Side-chain swaps in a minibinder against a DUF4377 domain-containing protein

The starting design was a helical minibinder of 87 residues, lying across the strands and adjoining loops of a DUF4377 domain-containing protein from Bacteroidota. All structures and outcomes here came from computational prediction and assessment of the interface, with nothing measured.

Target sequence: MKTLITLFTLLSFVFVKDQETLSIKATFFGHEEGFYYFTDFNDNSFFFEGVEAAAKEKFDLTKKSFIGKKFNITYKIETTKGEYGEEYYASIIVDLVMLE

Starting binder: MEEEREREREEERERKKVRRSLLRLVHSVELGLPVSEKSLDKIERILNELPDNPLVQGMKEELKKLKEQVKRRRERRRRRRRRREQQ

The binder's first helix supplied most of the interface. Its Arg20 and Arg24 reached the target's Glu33, Glu49 and Glu83, while the end of that helix and the following loop covered the target's Phe46, Phe47 and Tyr89. The first and second helices together held target Tyr84. Every swap was made in the binder, on the best design so far, called the parent sequence.

Changing arginine 20 to alanine sharply lowered predicted affinity. Alanine still touched target Phe35 but gave up the salt bridges to target Glu33 and Glu83, and binder Arg24 lost its bridge to Glu83 too. Nonpolar contact alone was apparently not enough here.

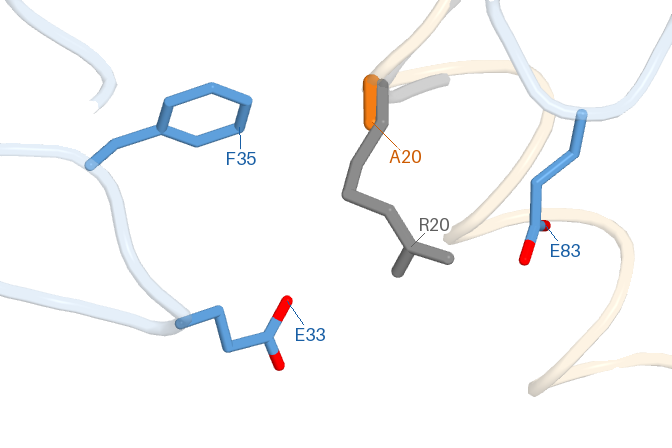
Arginine 20 to alanine, with the old side chain gray, the new one orange, and target Glu33, Phe35 and Glu83 blue. Each close-up shows one of several predicted models, with close polar atoms joined by dashes; the text goes by what most predictions agree on, which may be fewer bonds.

With arginine 20 to glutamate, the variant was expected to be a much weaker binder. Contact with target Phe35 survived, but the salt bridges gave way to a negative charge close to target Glu33, probably turning attraction into repulsion.

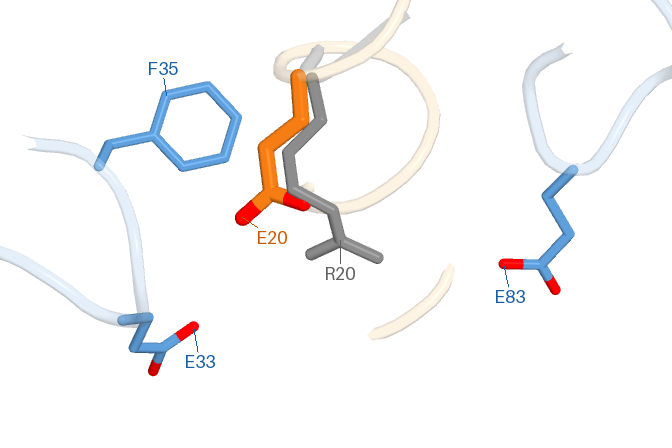
Arginine 20 to glutamate, beside target Glu33, Phe35 and Glu83.

Arginine 24 to leucine, histidine 27 to methionine, serine 28 to leucine and proline 34 to lysine together made predicted affinity fall steeply. The variant could not be placed reliably. The original residues had hydrogen-bonded to target Tyr88, Ser91 and Tyr89, but no single loss could be blamed.

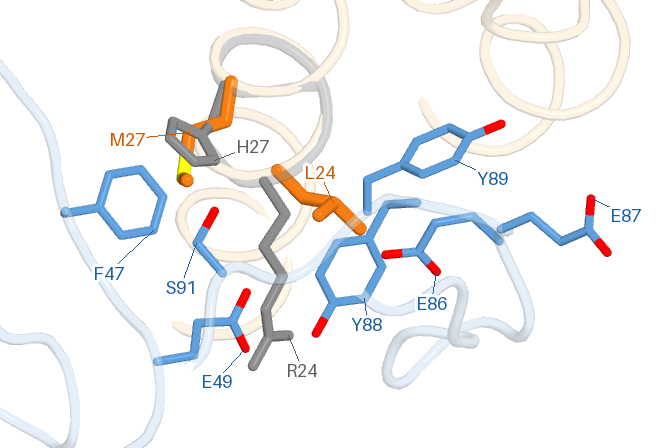
Arginine 24 to leucine and histidine 27 to methionine, overlaid on the parent pose near target Phe47, Glu49 and Tyr88.

A variant combining lysine 17 to asparagine, arginine 20 to tyrosine, leucine 25 to phenylalanine and leucine 33 to glutamine was predicted to bind far more weakly. Its position on the target was uncertain. Losing the charge of binder Arg20 plausibly contributed, given the single swaps there.

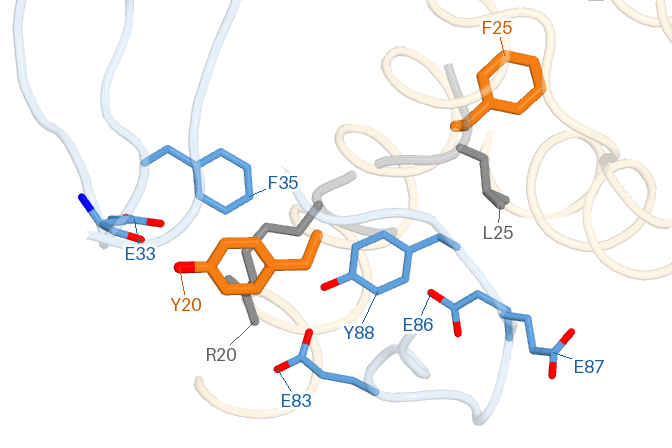
Arginine 20 to tyrosine and leucine 25 to phenylalanine, overlaid on the parent pose near target Glu33, Phe35 and Glu86.

Swapping lysine 17 to tryptophan brought a large fall in predicted affinity. Lysine had rested against target Glu83 and Tyr84. A bulky ring may have fitted poorly beside that loop, though there was no trustworthy model of the complex to confirm it.

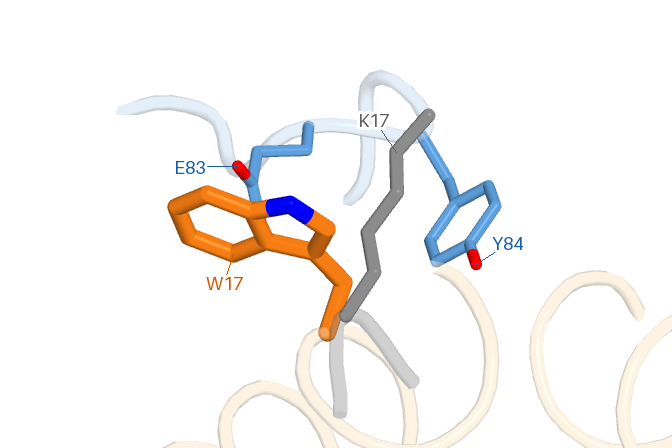
Lysine 17 to tryptophan, overlaid on the parent pose beside target Glu83 and Tyr84.

Next came arginine 20 to lysine, serine 21 to histidine, leucine 25 to histidine and serine 28 to leucine, and predicted affinity dropped heavily. The serines had hydrogen-bonded to target Glu86 and the Tyr89 backbone. No dependable arrangement emerged to show what their replacements did.

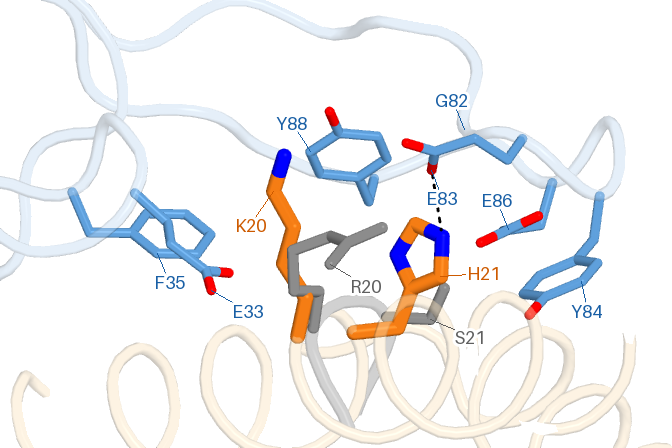
Arginine 20 to lysine and serine 21 to histidine, near target Glu33, Glu83, Tyr84 and Glu86.

Lysine 17 to leucine, valine 18 to phenylalanine, arginine 20 to lysine and arginine 24 to lysine were expected to make a far weaker binder. Its placement was unresolved. Keeping positive charge at 20 and 24 did not suffice in this combination, although the swaps beside target Tyr84 could equally have been responsible.

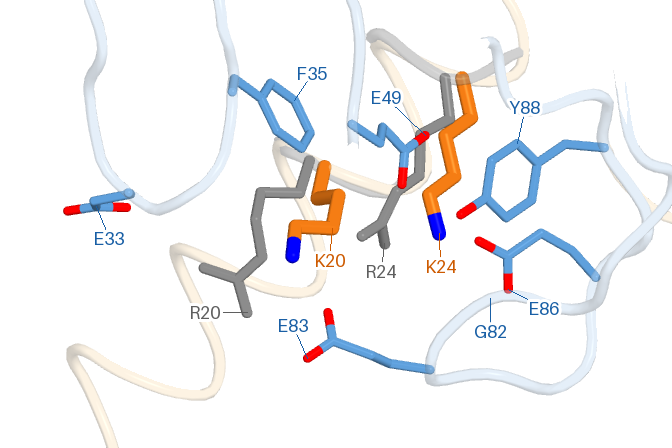
Arginines 20 and 24 to lysine, overlaid on the parent pose near target Glu33, Glu49 and Glu83.

Shortening isoleucine 46 to valine left predicted affinity about the same. Valine still reached target Tyr84, so the extra methyl group seemed dispensable, while binder Lys42 shifted its hydrogen bond from the backbone of target Tyr84 to that of Gly85. The swap was not kept.

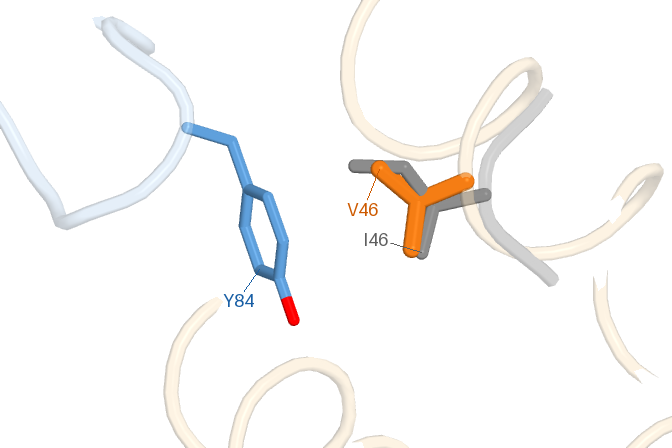
Isoleucine 46 to valine, beside target Tyr84.

Taking arginine 24 to alanine greatly reduced predicted affinity. Arginine had bridged to target Glu49 and Glu83, lain against Phe35 and hydrogen-bonded to Tyr88, whereas alanine merely touched Tyr88. Binder Arg20 also lost its bridge to target Glu83, suggesting that the arginines worked as a network.

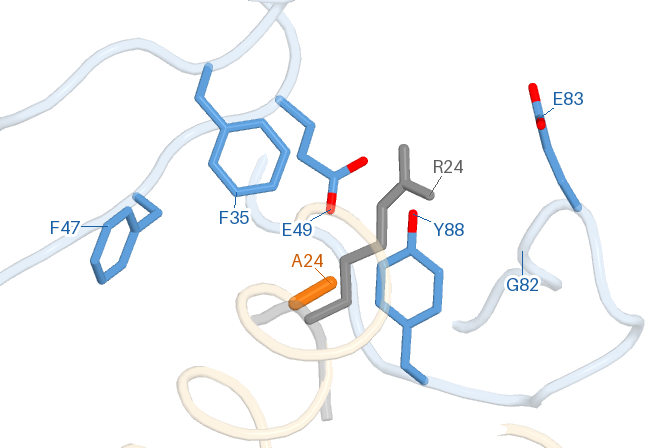
Arginine 24 to alanine, among target Phe35, Glu49, Glu83 and Tyr88.

When leucine 31 to phenylalanine was combined with leucine 33, proline 34 and serine 39 each to alanine, predicted affinity fell a long way. Residue 31 left target Phe46 for Tyr75, Ile77 and Tyr89. The alanines gave up contact with target Ile77 and hydrogen bonds to Tyr89 and the Glu87 backbone, losses that may have outweighed the ring's new contacts.

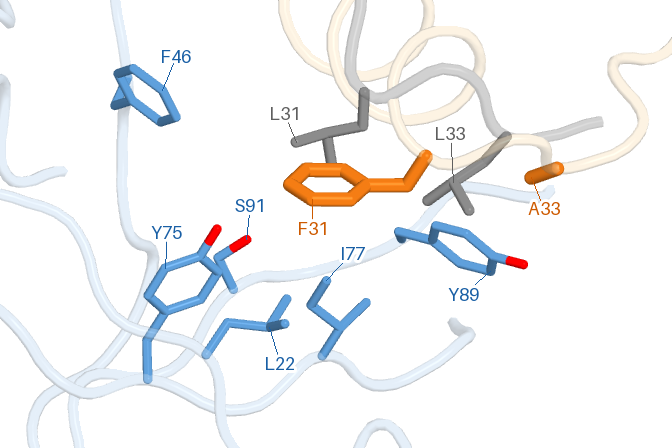
Leucine 31 to phenylalanine and leucine 33 to alanine, near target Phe46, Tyr75, Ile77 and Tyr89.

Changing serine 28 to asparagine raised predicted affinity, and this variant became the parent sequence. Like serine, asparagine lay against target Tyr89 and hydrogen-bonded to its backbone. The longer amide may have met that strand more comfortably, but the contacts did not explain the gain. Indeed, hydrogen bonds from binder His27 to target Ser91 and from binder Pro34 to target Tyr89 disappeared.

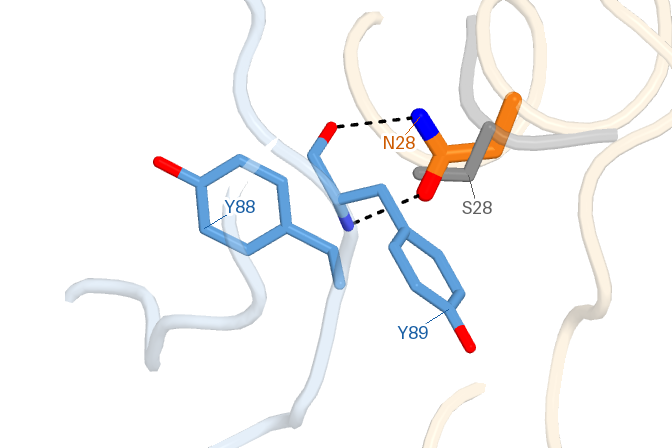
Serine 28 to asparagine, beside target Tyr88 and Tyr89.

Glutamate 85 to lysine made little difference to predicted affinity and was not retained. Neither side chain, out on the binder's third helix, made lasting contact with the target.

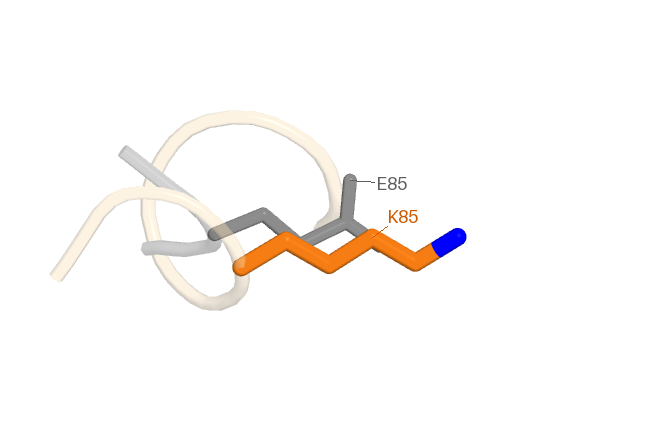
Glutamate 85 to lysine, with no target residue close enough to draw.

After histidine 27 to leucine, predicted affinity held roughly level. Leucine covered target Phe46 and Phe47 as histidine had, and binder Arg24 gained contact with Phe47. This aromatic patch apparently did not require the imidazole ring, but the parent sequence stayed as it was.

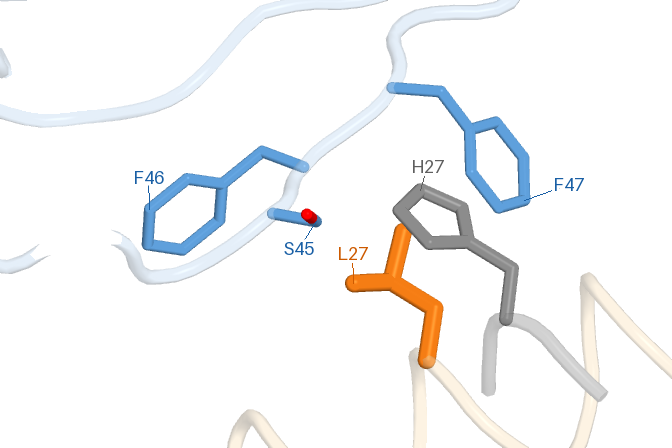
Histidine 27 to leucine, beside target Ser45, Phe46 and Phe47.

The leucine 31 to methionine variant was expected to bind about as well as the parent sequence. Near the end of the first helix, the side chain moved from target Phe46 to Ile77, seemingly an even trade of hydrophobic partners. It was not adopted.

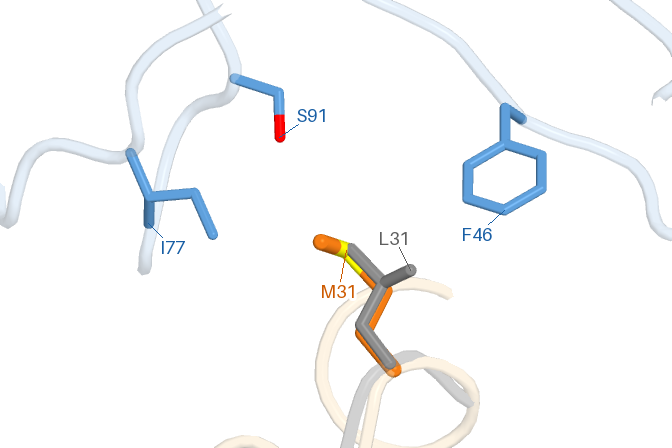
Leucine 31 to methionine, near target Phe46, Ile77 and Ser91.

Combining arginine 20 to glutamate, leucine 23 to tyrosine, arginine 24 to lysine and serine 39 to isoleucine cut predicted affinity severely. The binder sat differently, with its Lys24 bridging to target Glu86 and its Glu20 close to that same negative charge. Residue 23 lost target Phe35 and Phe47, while residue 39 exchanged its hydrogen bond for contact with target Ile77, Tyr89 and Ala90. The charge reversal, already costly alone, was a likely contributor.

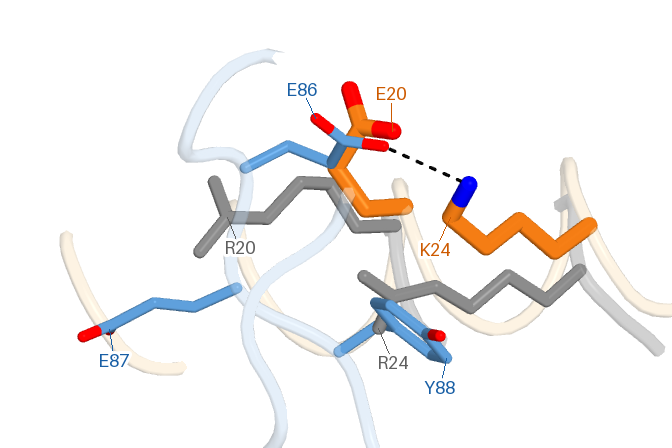
Arginine 24 to lysine and arginine 20 to glutamate near target Glu86, Glu87 and Tyr88, with the parent overlaid on the variant's pose.

Swapping proline 34 to methionine scarcely moved predicted affinity. Proline had rested on target Tyr89 from the binder's loop, and methionine only grazed it, so that contact seemed to matter little. Proline stayed.

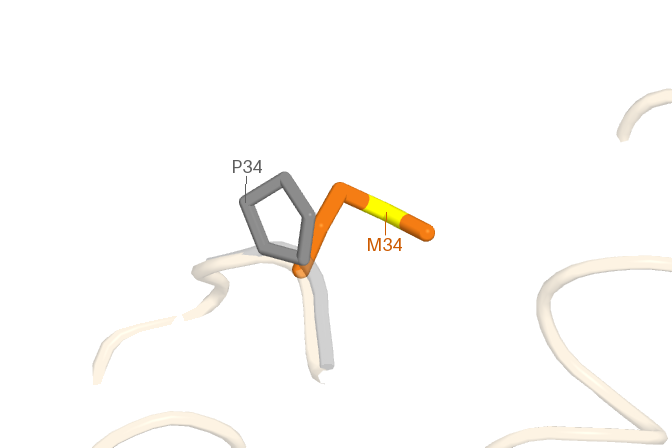
Proline 34 to methionine, with the parent overlaid on the variant's pose and no target residue near enough to draw.

With glutamate 2 to leucine, valine 26 to glutamine, histidine 27 to glutamine and leucine 31 to methionine, the variant was expected to be a stronger binder, and all four swaps entered the parent sequence. Binder Gln27 lost target Phe46 but stayed against Phe47 and added a hydrogen bond to its backbone. Binder Met31 moved from target Phe46 to Ile77, which binder Leu33 released. Positions 2 and 26 had no persistent target contact before or after. The new hydrogen bond was an attractive explanation, since Met31 alone had been neutral, but no variant isolated it.

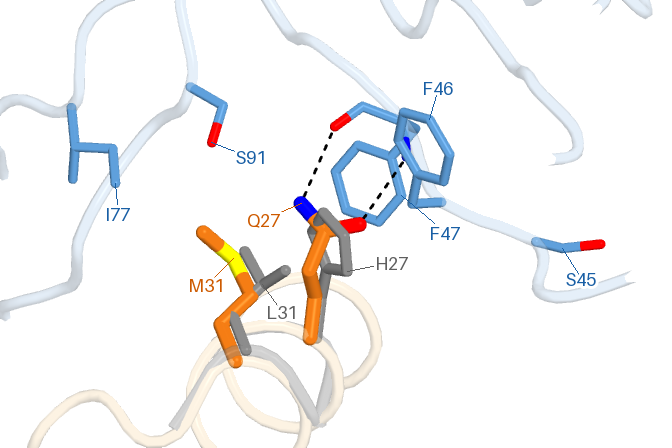
Histidine 27 to glutamine and leucine 31 to methionine, near target Phe46, Phe47 and Ile77.

On this parent sequence, glutamate 85 to lysine again left predicted affinity essentially unchanged. The position still did not engage the target, and glutamate remained.

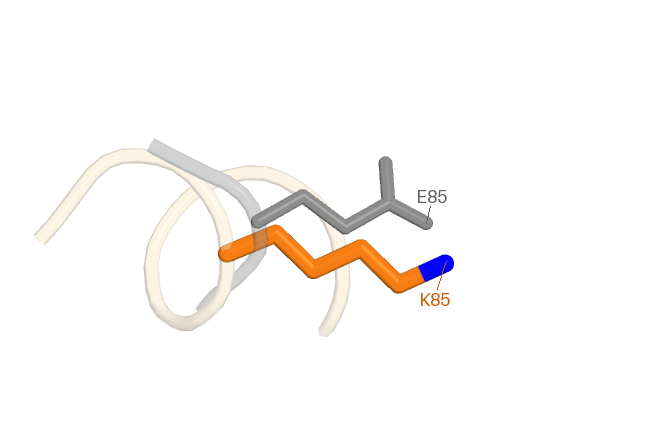
Glutamate 85 to lysine, without any target residue in drawing range.

Glutamate 14 to phenylalanine, lysine 16 to glycine, leucine 33 to isoleucine and lysine 42 to alanine together sent predicted affinity sharply down. Binder Ile33 kept contact with target Tyr89, but positions 14 and 42 lost their hydrogen bonds to target Tyr84, and position 16 its salt bridge to target Glu33. Binder Arg20 and Arg24 also stopped bridging to target Glu83. The cost probably reflected this broad loss of polar contacts.

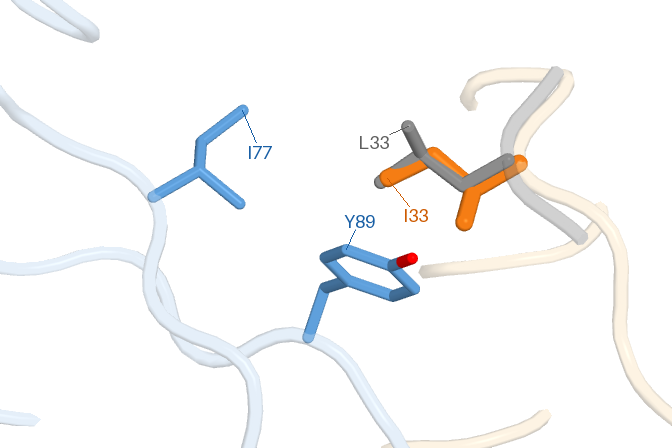
Leucine 33 to isoleucine, beside target Ile77 and Tyr89.

The best design overall carried serine 28 to asparagine along with glutamate 2 to leucine, valine 26 to glutamine, histidine 27 to glutamine and leucine 31 to methionine. It had a confidently modelled interface and was expected to be a much stronger binder than the starting design.

Final binder: MLEEREREREEERERKKVRRSLLRLQQNVEMGLPVSEKSLDKIERILNELPDNPLVQGMKEELKKLKEQVKRRRERRRRRRRRREQQ

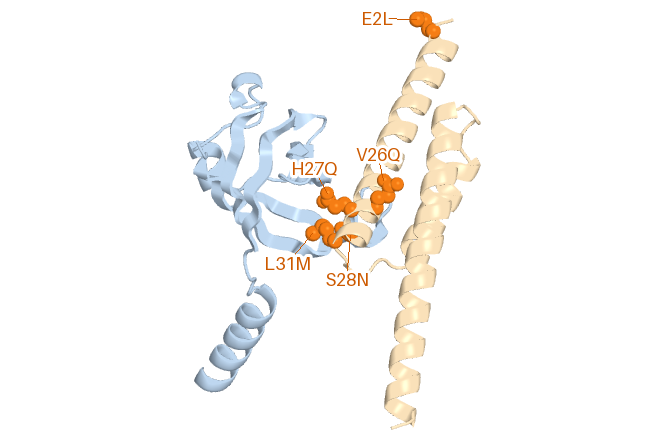
The whole final complex, with the target pale blue, the binder pale orange and side chains that differ from the start as orange spheres.

Against this target, the predictions favored arginines at binder positions 20 and 24, long enough to lie against target Phe35 while pairing with Glu33, Glu49 and Glu83. They also favored amides that hydrogen-bonded to the target's strand backbone: asparagine at 28 and, less certainly, glutamine at 27. Hydrophobic residues at 23, 31 and 33 covered target Phe35, Phe47, Ile77 and Tyr89, while binder Glu14, Lys17, Val18, Ser21, Lys42 and Ile46 surrounded target Tyr84.

There was latitude for leucine at 27, methionine at 31 or 34, valine at 46 and either charge at 85. The predictions argued most clearly against trimming either arginine to alanine, placing an acid at 20 or putting tryptophan at 17. On the evidence of combined swaps only, they also disfavored paring down the binder's loop or removing its hydrogen bonds to target Tyr84.